The target is a YqcC-like domain-containing protein from Armatimonadota.

Target sequence: MNKSEQLRQAFENIVNEMKTCGAWDAPAPAPEAYENMGAFGMKTMALEQWLKYVFVPAVQECVDGKRPWPPTSSVGAHAIREFDGANDRAELVSRLCEFDHLFRG

Starting nanobody, numbered sequentially along the chain: EVQLQASGGGFVQPGGSLRLSCAASGYTLSIYDVGWFRQAPGKEREFVSAIFTVVGTTTYYADSVKGRFTISRDNSKNTVYLQMNSLRAEDTATYYCAPVWLFDEDPNSVDPDYWGQGTQVTVSS

The two are predicted to dock like this:
Amino acid sequence: MNKSEQLRQAFENIVNEMKTCGAWDAPAPAPEAYENMGAFGMKTMALEQWLKYVFVPAVQECVDGKRPWPPTSSVGAHAIREFDGANDRAELVSRLCEFDHLFRG
Amino acid sequence: EVQLQASGGGFVQPGGSLRLSCAASGYTLSIYDVGWFRQAPGKEREFVSAIFTVVGTTTYYADSVKGRFTISRDNSKNTVYLQMNSLRAEDTATYYCAPVWLFDEDPNSVDPDYWGQGTQVTVSS
């Protein structure tokens, strides 16, 4: 698979795992939560909320050619820390780390 | 690669105001998250402010400019503005705008290849 196909597949795997593990059930954040939300939304929302309502739409725009792909990604690294000890999130963390690994080349 | 072009710099007295503009001409992509950075001679480039457009608008400010600077976006013009009020001598620098990335903990990690020419802001009595 070429890089573009790998990115699309890794993204699909993330969304599928969010639905499987229950992260996709995250409620929409209040509008003010998007103000000063910090990296990965950490100041104002749960990581599941940021993933569903910020990350997924942003990656979809990249896949659609409407937003440039970033040069790096640390979402998996952050998820390791945020979901430490959450066994029902372990597969989601793995999918996010696989996504990160596709960046830098 | 996209380079975002900053403009609107100038010479201003302390306490004065300037508005900078950041635009990307010729691109069909209207969705860039934008950061403002500045660099004084002999110093490292530093983060000033950022605006993100996913699911509404969110803004970030360095502590040194909070309350004095306001970042905004005009969606109809695909242009980002930095309104700088209550300017001080220490705000003197070349100001740059560049894409910032949601997937990274460090907004200052922008690849130098994205930097366009900056716009000079000089605050002097």

All structures here are computed rather than measured, so every effect on binding should be read as a prediction.

The first variant combines Val55Ile in the binder's CDR2 with Phe103Lys in CDR3, and is predicted to be severely damaging. In the starting design, Val55 rests against target Tyr34, while the Phe103 ring occupies a largely nonpolar pocket that includes target Phe55, Val59, Pro70 and Phe99. The variant cannot be placed reliably on the target. Burying a charged lysine in that pocket would probably be costly, though this pair alone cannot separate the two edits.

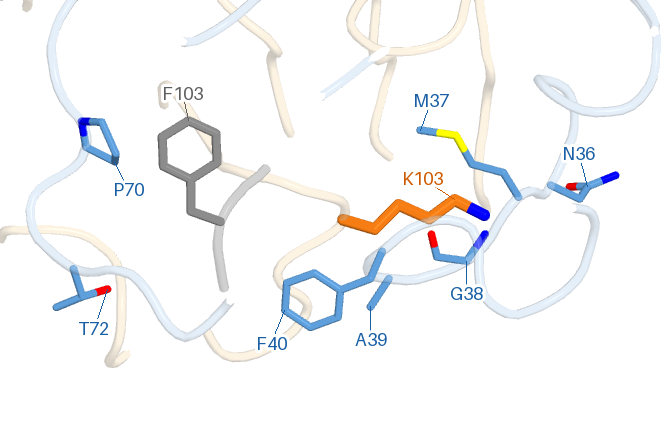
Phe103Lys overlaid on the earlier pose near target Met37, Phe40, Pro70 and Thr72, with the old side chain gray, the new one orange and target residues blue. Throughout, dashed lines are the polar contacts of just the one model drawn; the text follows the consensus of the predictions, so the two can differ.

Leu29Val, in CDR1 of the starting design, is predicted to weaken binding. Leu29 has no consistent contact with the target, and the variant's placement is uncertain, so contacts do not explain the result. The leucine may help support the shape of its own loop.

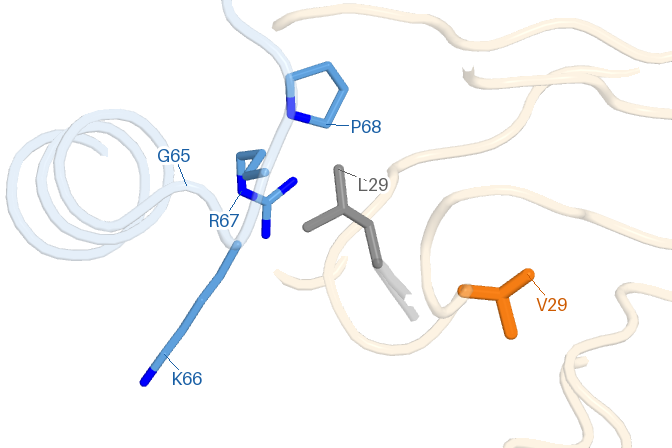
Leu29Val overlaid on the earlier pose, with target Gly65, Lys66, Arg67 and Pro68.

Pairing Val55Gly in CDR2 with Glu105Thr in CDR3 is expected to reduce affinity. Glycine removes the side chain that meets target Tyr34 and makes the backbone more flexible. Threonine replaces a glutamate that lies against target Phe40 and forms a salt bridge with target Arg81. No dependable binding arrangement emerges, and either edit could be responsible. The starting design remains the running best.

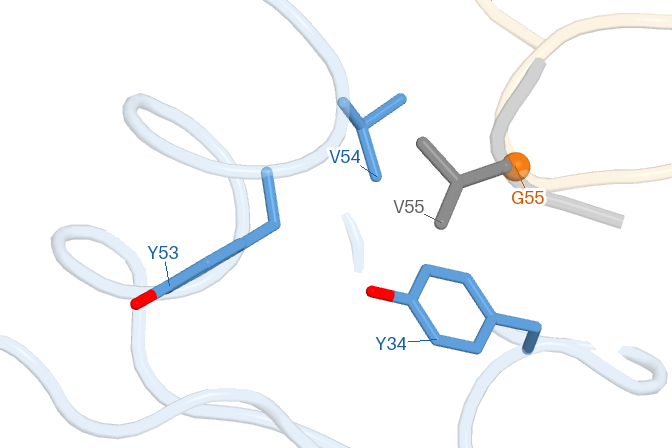
Val55Gly, with target Tyr34, Tyr53 and Val54.

Asp104Arg reverses a charge in CDR3, and the predicted effect is positive. Both the old and the new residue hydrogen bond to target Thr72, while binder Tyr60 loses its contact with target Gly38. These contacts do not account for the gain, although arginine's charge or longer reach may suit this surface better. The variant becomes the running best.

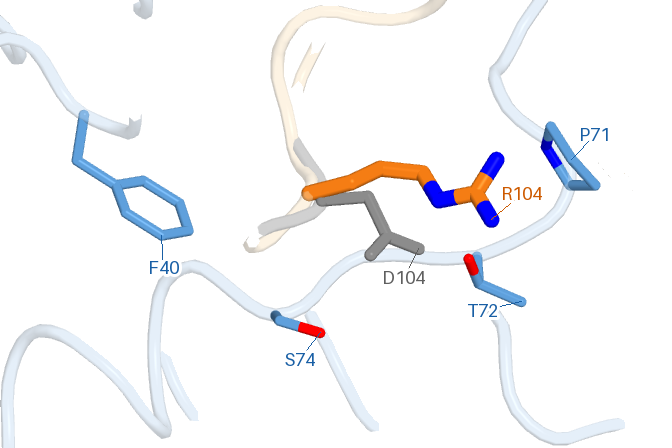
Asp104Arg, with target Phe40, Pro71, Thr72 and Ser74.

Phe103Lys, made alone on the new running best, is predicted to weaken binding greatly. The phenylalanine fills the pocket around target Phe55, Val59 and Phe99, and its backbone hydrogen bonds to that of target Ser74. With lysine, the binder has no well-defined position. This variant isolates the edit and suggests that a flexible, charged chain cannot stand in for the ring.

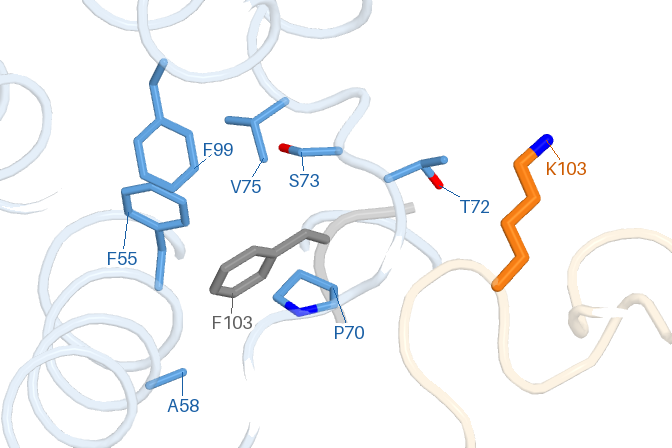
Phe103Lys overlaid on the earlier pose, with target Phe55, Ala58, Pro70, Val75 and Phe99.

The CDR3 edits Glu105Met and Pro107Gly are together predicted to be very harmful. In the running best, Glu105 pairs with target Arg81 and Pro107 sits against target Ala39, whereas the variant yields no trustworthy complex. Methionine cannot form a salt bridge, and exchanging rigid proline for glycine may loosen the loop that presents binder Phe103. The share due to each edit is unresolved.

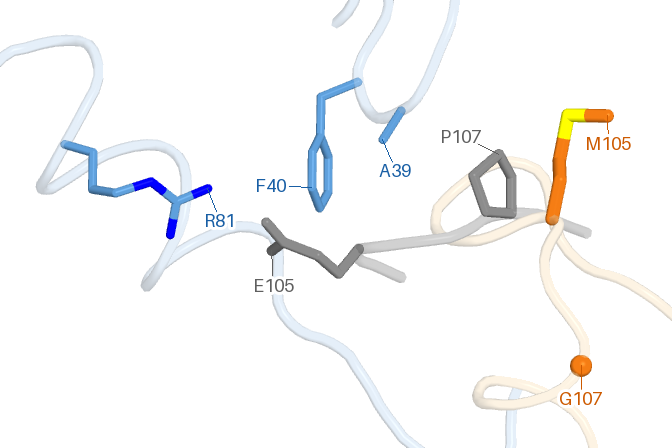
Glu105Met and Pro107Gly overlaid on the earlier pose, with target Ala39, Phe40 and Arg81.

For Asp33Tyr in CDR1 with Thr53Ile in CDR2, the predicted effect is strongly negative. Both positions face target Arg67, which forms a salt bridge with Asp33 and only grazes Thr53. The new contacts cannot be modeled with confidence. Loss of the charge pair and crowding by larger side chains are both plausible causes, and neither edit is kept.

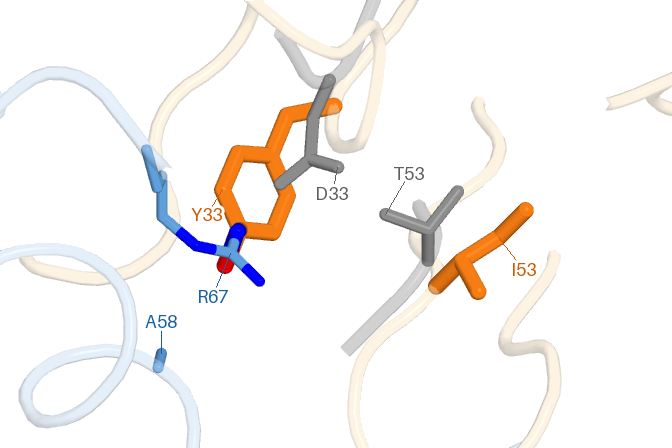
Asp33Tyr and Thr53Ile, with target Ala58 and Arg67.

The next variant joins Phe103Leu to the reversion Arg104Asp in CDR3, and is expected to reduce affinity sharply. The binder shifts, leaving Leu103 against target Met37 and outside the pocket. Asp104 lacks the arginine's hydrogen bond to target Thr72 and merely brushes target Ser74. Binder Phe52 and Tyr60 gain contacts, but Trp101 loses target Pro68 and Pro71. Leucine may be a poor fit for the pocket, although the reversion also undoes an earlier gain.

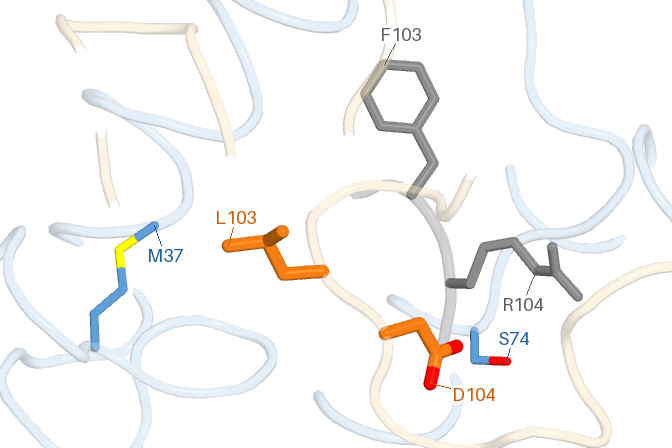
Phe103Leu and Arg104Asp with target Met37 and Ser74, the old binder overlaid on the new pose.

Thr53Val in CDR2 together with Trp101Asn in CDR3 is predicted to be advantageous. The tryptophan lies across target Pro68, Pro70 and Pro71. The smaller asparagine keeps the Pro70 contact and adds hydrogen bonds to target Thr72, including to its backbone. Val53 forms a backbone hydrogen bond to target Arg67, and binder Tyr32 gains contact with target Lys66 and Arg67. An amide may match the polar groups of this target loop better than a large ring does, but the credit belongs to the pair. Both edits enter the running best.

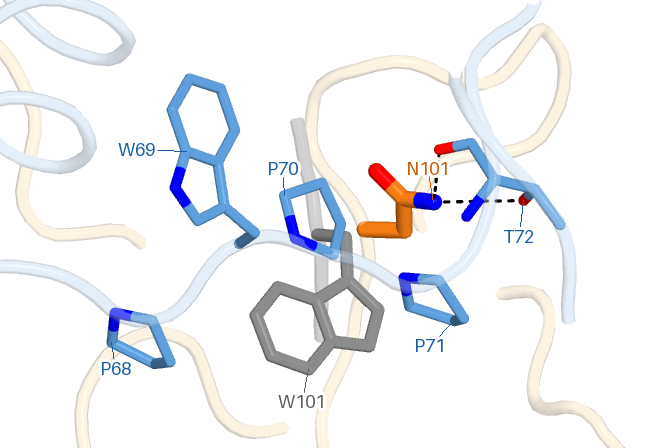
Trp101Asn, with target Pro68, Trp69, Pro70, Pro71 and Thr72.

Phe103Val, in CDR3, is predicted to be highly damaging. Phenylalanine reaches target Phe55, Val59 and Phe99, while the valine variant finds no reliable placement. Valine is nonpolar but short and branched near the backbone, so the pocket appears to need size and shape as well as hydrophobicity.

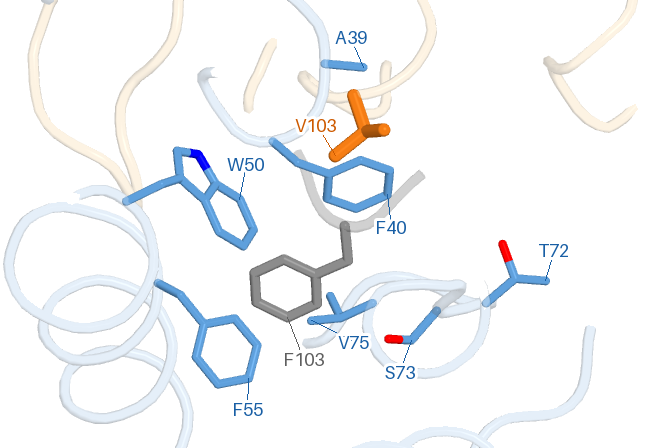
Phe103Val overlaid on the earlier pose, with target Phe40, Trp50, Phe55, Ser73 and Val75.

Further along CDR3, Glu105Trp is predicted to be tolerated, with essentially no change. The contact with target Phe40 and the salt bridge to target Arg81 give way to a contact with target Ala39. Nearby, binder Leu102 gains target Trp50, and binder Phe103 exchanges target Ala58 for Trp69 and the target's own Phe103. Either the new packing offsets the lost salt bridge or that bridge contributes little. The running best keeps Glu105.

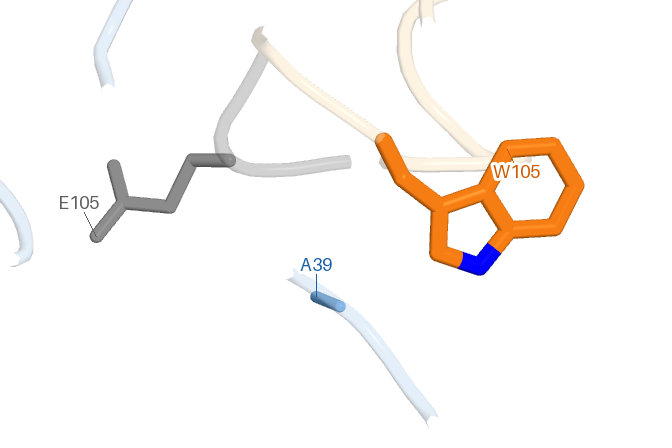
Glu105Trp with target Ala39, the old binder overlaid on the new pose.

Val55Pro and Thr58Ala, both in CDR2, are jointly expected to enhance affinity. Position 55 leaves target Tyr34 and makes only a glancing contact with target Tyr53. Ala58 settles against target Tyr34 and Met37, where threonine scarcely reaches Tyr34. Binder Thr59 gains backbone hydrogen bonds to the backbone of target Tyr34 and Asn36, and binder Phe52 meets Met37, although binder Tyr32 and Tyr60 lose some contacts. A stiffer loop and a smaller side chain may let the two backbones approach more closely. Both edits are carried forward.

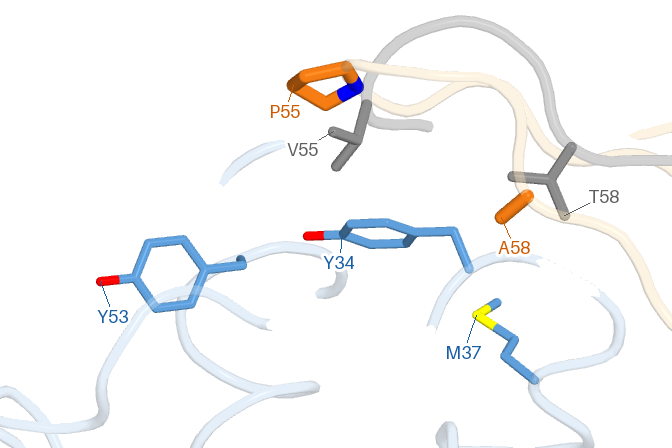
Val55Pro and Thr58Ala, with target Tyr34, Met37 and Tyr53.

With Asn101Leu and Glu105Tyr in CDR3, the predicted effect is markedly negative. Leucine has no side-chain group to reproduce the asparagine's hydrogen bonds to target Thr72. Tyrosine replaces a glutamate that here touches target Phe40 and hydrogen bonds to target Ser74. The resulting complex is too uncertain to interpret. Since position 105 accepts tryptophan in an earlier design, Asn101Leu is the likelier cause, but it is not tested alone.

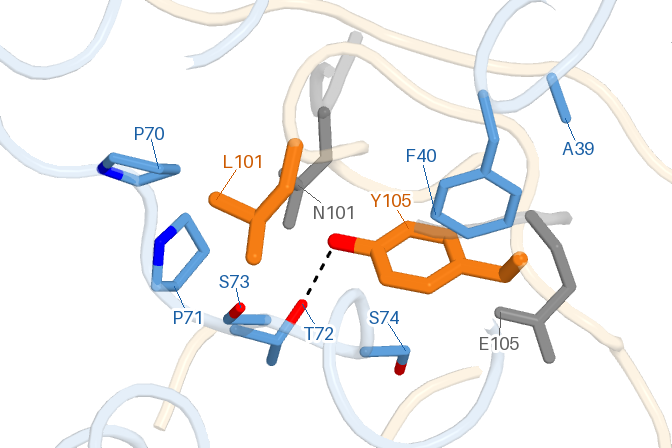
Asn101Leu and Glu105Tyr, with target Phe40, Pro70, Thr72 and Ser74.

The adjacent CDR3 edits Phe103Ile and Arg104Phe are predicted to weaken binding substantially. Arg104 lies along target Thr72, Ser73 and Ser74, but Phe104 enters the pocket and takes over the backbone hydrogen bond to Ser74. Ile103 now lies against target Trp50, Phe55 and Ala58. Binder Glu105 gains bonds to target Thr72 and Ser73, while Asn101 loses a hydrogen bond to Thr72 and Leu102 loses target Trp50 and Val54. The loop seems to slip by one residue, filling the pocket at the expense of its neighbors.

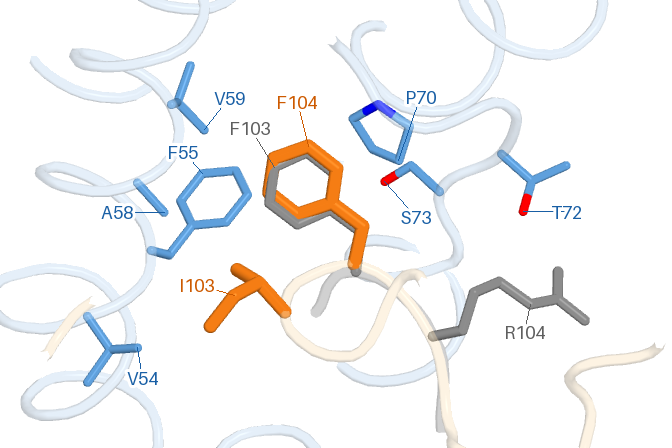
Phe103Ile and Arg104Phe, with target Phe55, Ala58, Val59, Pro70 and Ser73.

Thr59Met, in CDR2, is predicted to be helpful. Methionine retains the backbone hydrogen bonds to target Tyr34 and Met37, gives up those to target Asn36, and lies against target Glu35. Elsewhere, binder Pro55 meets target Pro57 and Glu105 regains its salt bridge to target Arg81, while Arg104 loses target Ser73 and Ser74. The longer side chain may add useful packing alongside the paired backbones. This variant becomes the running best.

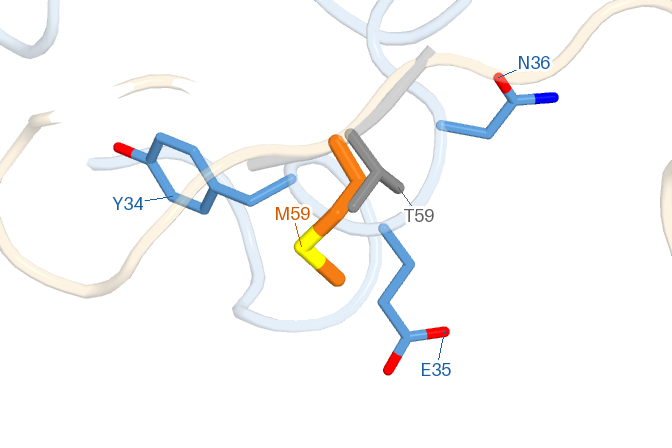
Thr59Met, with target Tyr34, Glu35 and Asn36.

Glu105Ser, in CDR3, is predicted to be harmless but to bring no gain. Serine still touches target Phe40 and gives up the salt bridge to target Arg81. Taken with the tryptophan variant, this suggests that the bridge adds little, as is common for charge pairs exposed to water. The edit is not adopted.

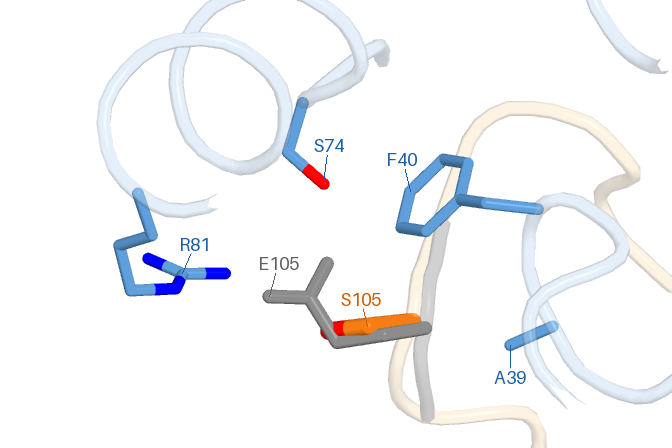
Glu105Ser, with target Ala39, Phe40, Ser74 and Arg81.

The best design overall carries Thr53Val, Val55Pro, Thr58Ala, Thr59Met, Trp101Asn and Asp104Arg. It is predicted to bind much more strongly than the starting nanobody, and its interface is modeled with confidence.

Final sequence: EVQLQASGGGFVQPGGSLRLSCAASGYTLSIYDVGWFRQAPGKEREFVSAIFVVPGTAMYYADSVKGRFTISRDNSKNTVYLQMNSLRAEDTATYYCAPVNLFREDPNSVDPDYWGQGTQVTVSS

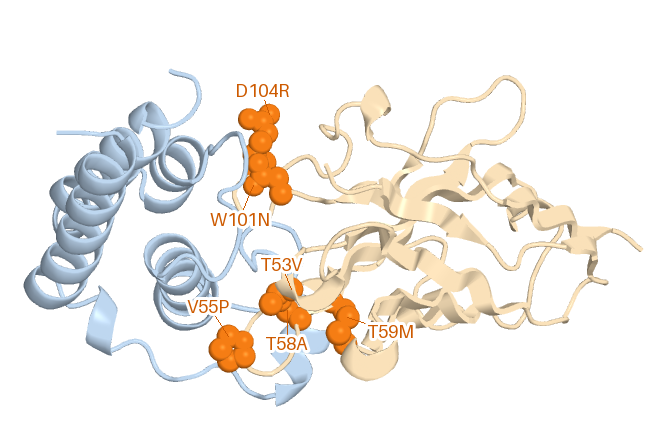
The whole final complex, with the target pale blue, the binder pale orange and side chains that differ from the start as orange spheres.

Above all, the predictions favor phenylalanine at binder position 103, with its ring in the pocket around target Phe55, Val59, Pro70 and Phe99 and its backbone bonded to target Ser74. Beside it, they favor a hydrogen-bonding asparagine at 101 and arginine over aspartate at 104, both facing target Thr72. In CDR2, they favor valine at 53, proline at 55, a small alanine at 58 and methionine at 59, with the backbone paired against target Tyr34 and Met37. The gains at 53 and 101, and at 55 and 58, are established only as pairs. Position 105 is more permissive, accepting either tryptophan or serine.

The predictions argue against charged or aliphatic replacements for binder Phe103 and against shortening Leu29. With less certainty, because the evidence comes from paired edits, they also discourage removing the Asp33 charge opposite target Arg67, making position 101 nonpolar, and placing glycine at 55 or 107.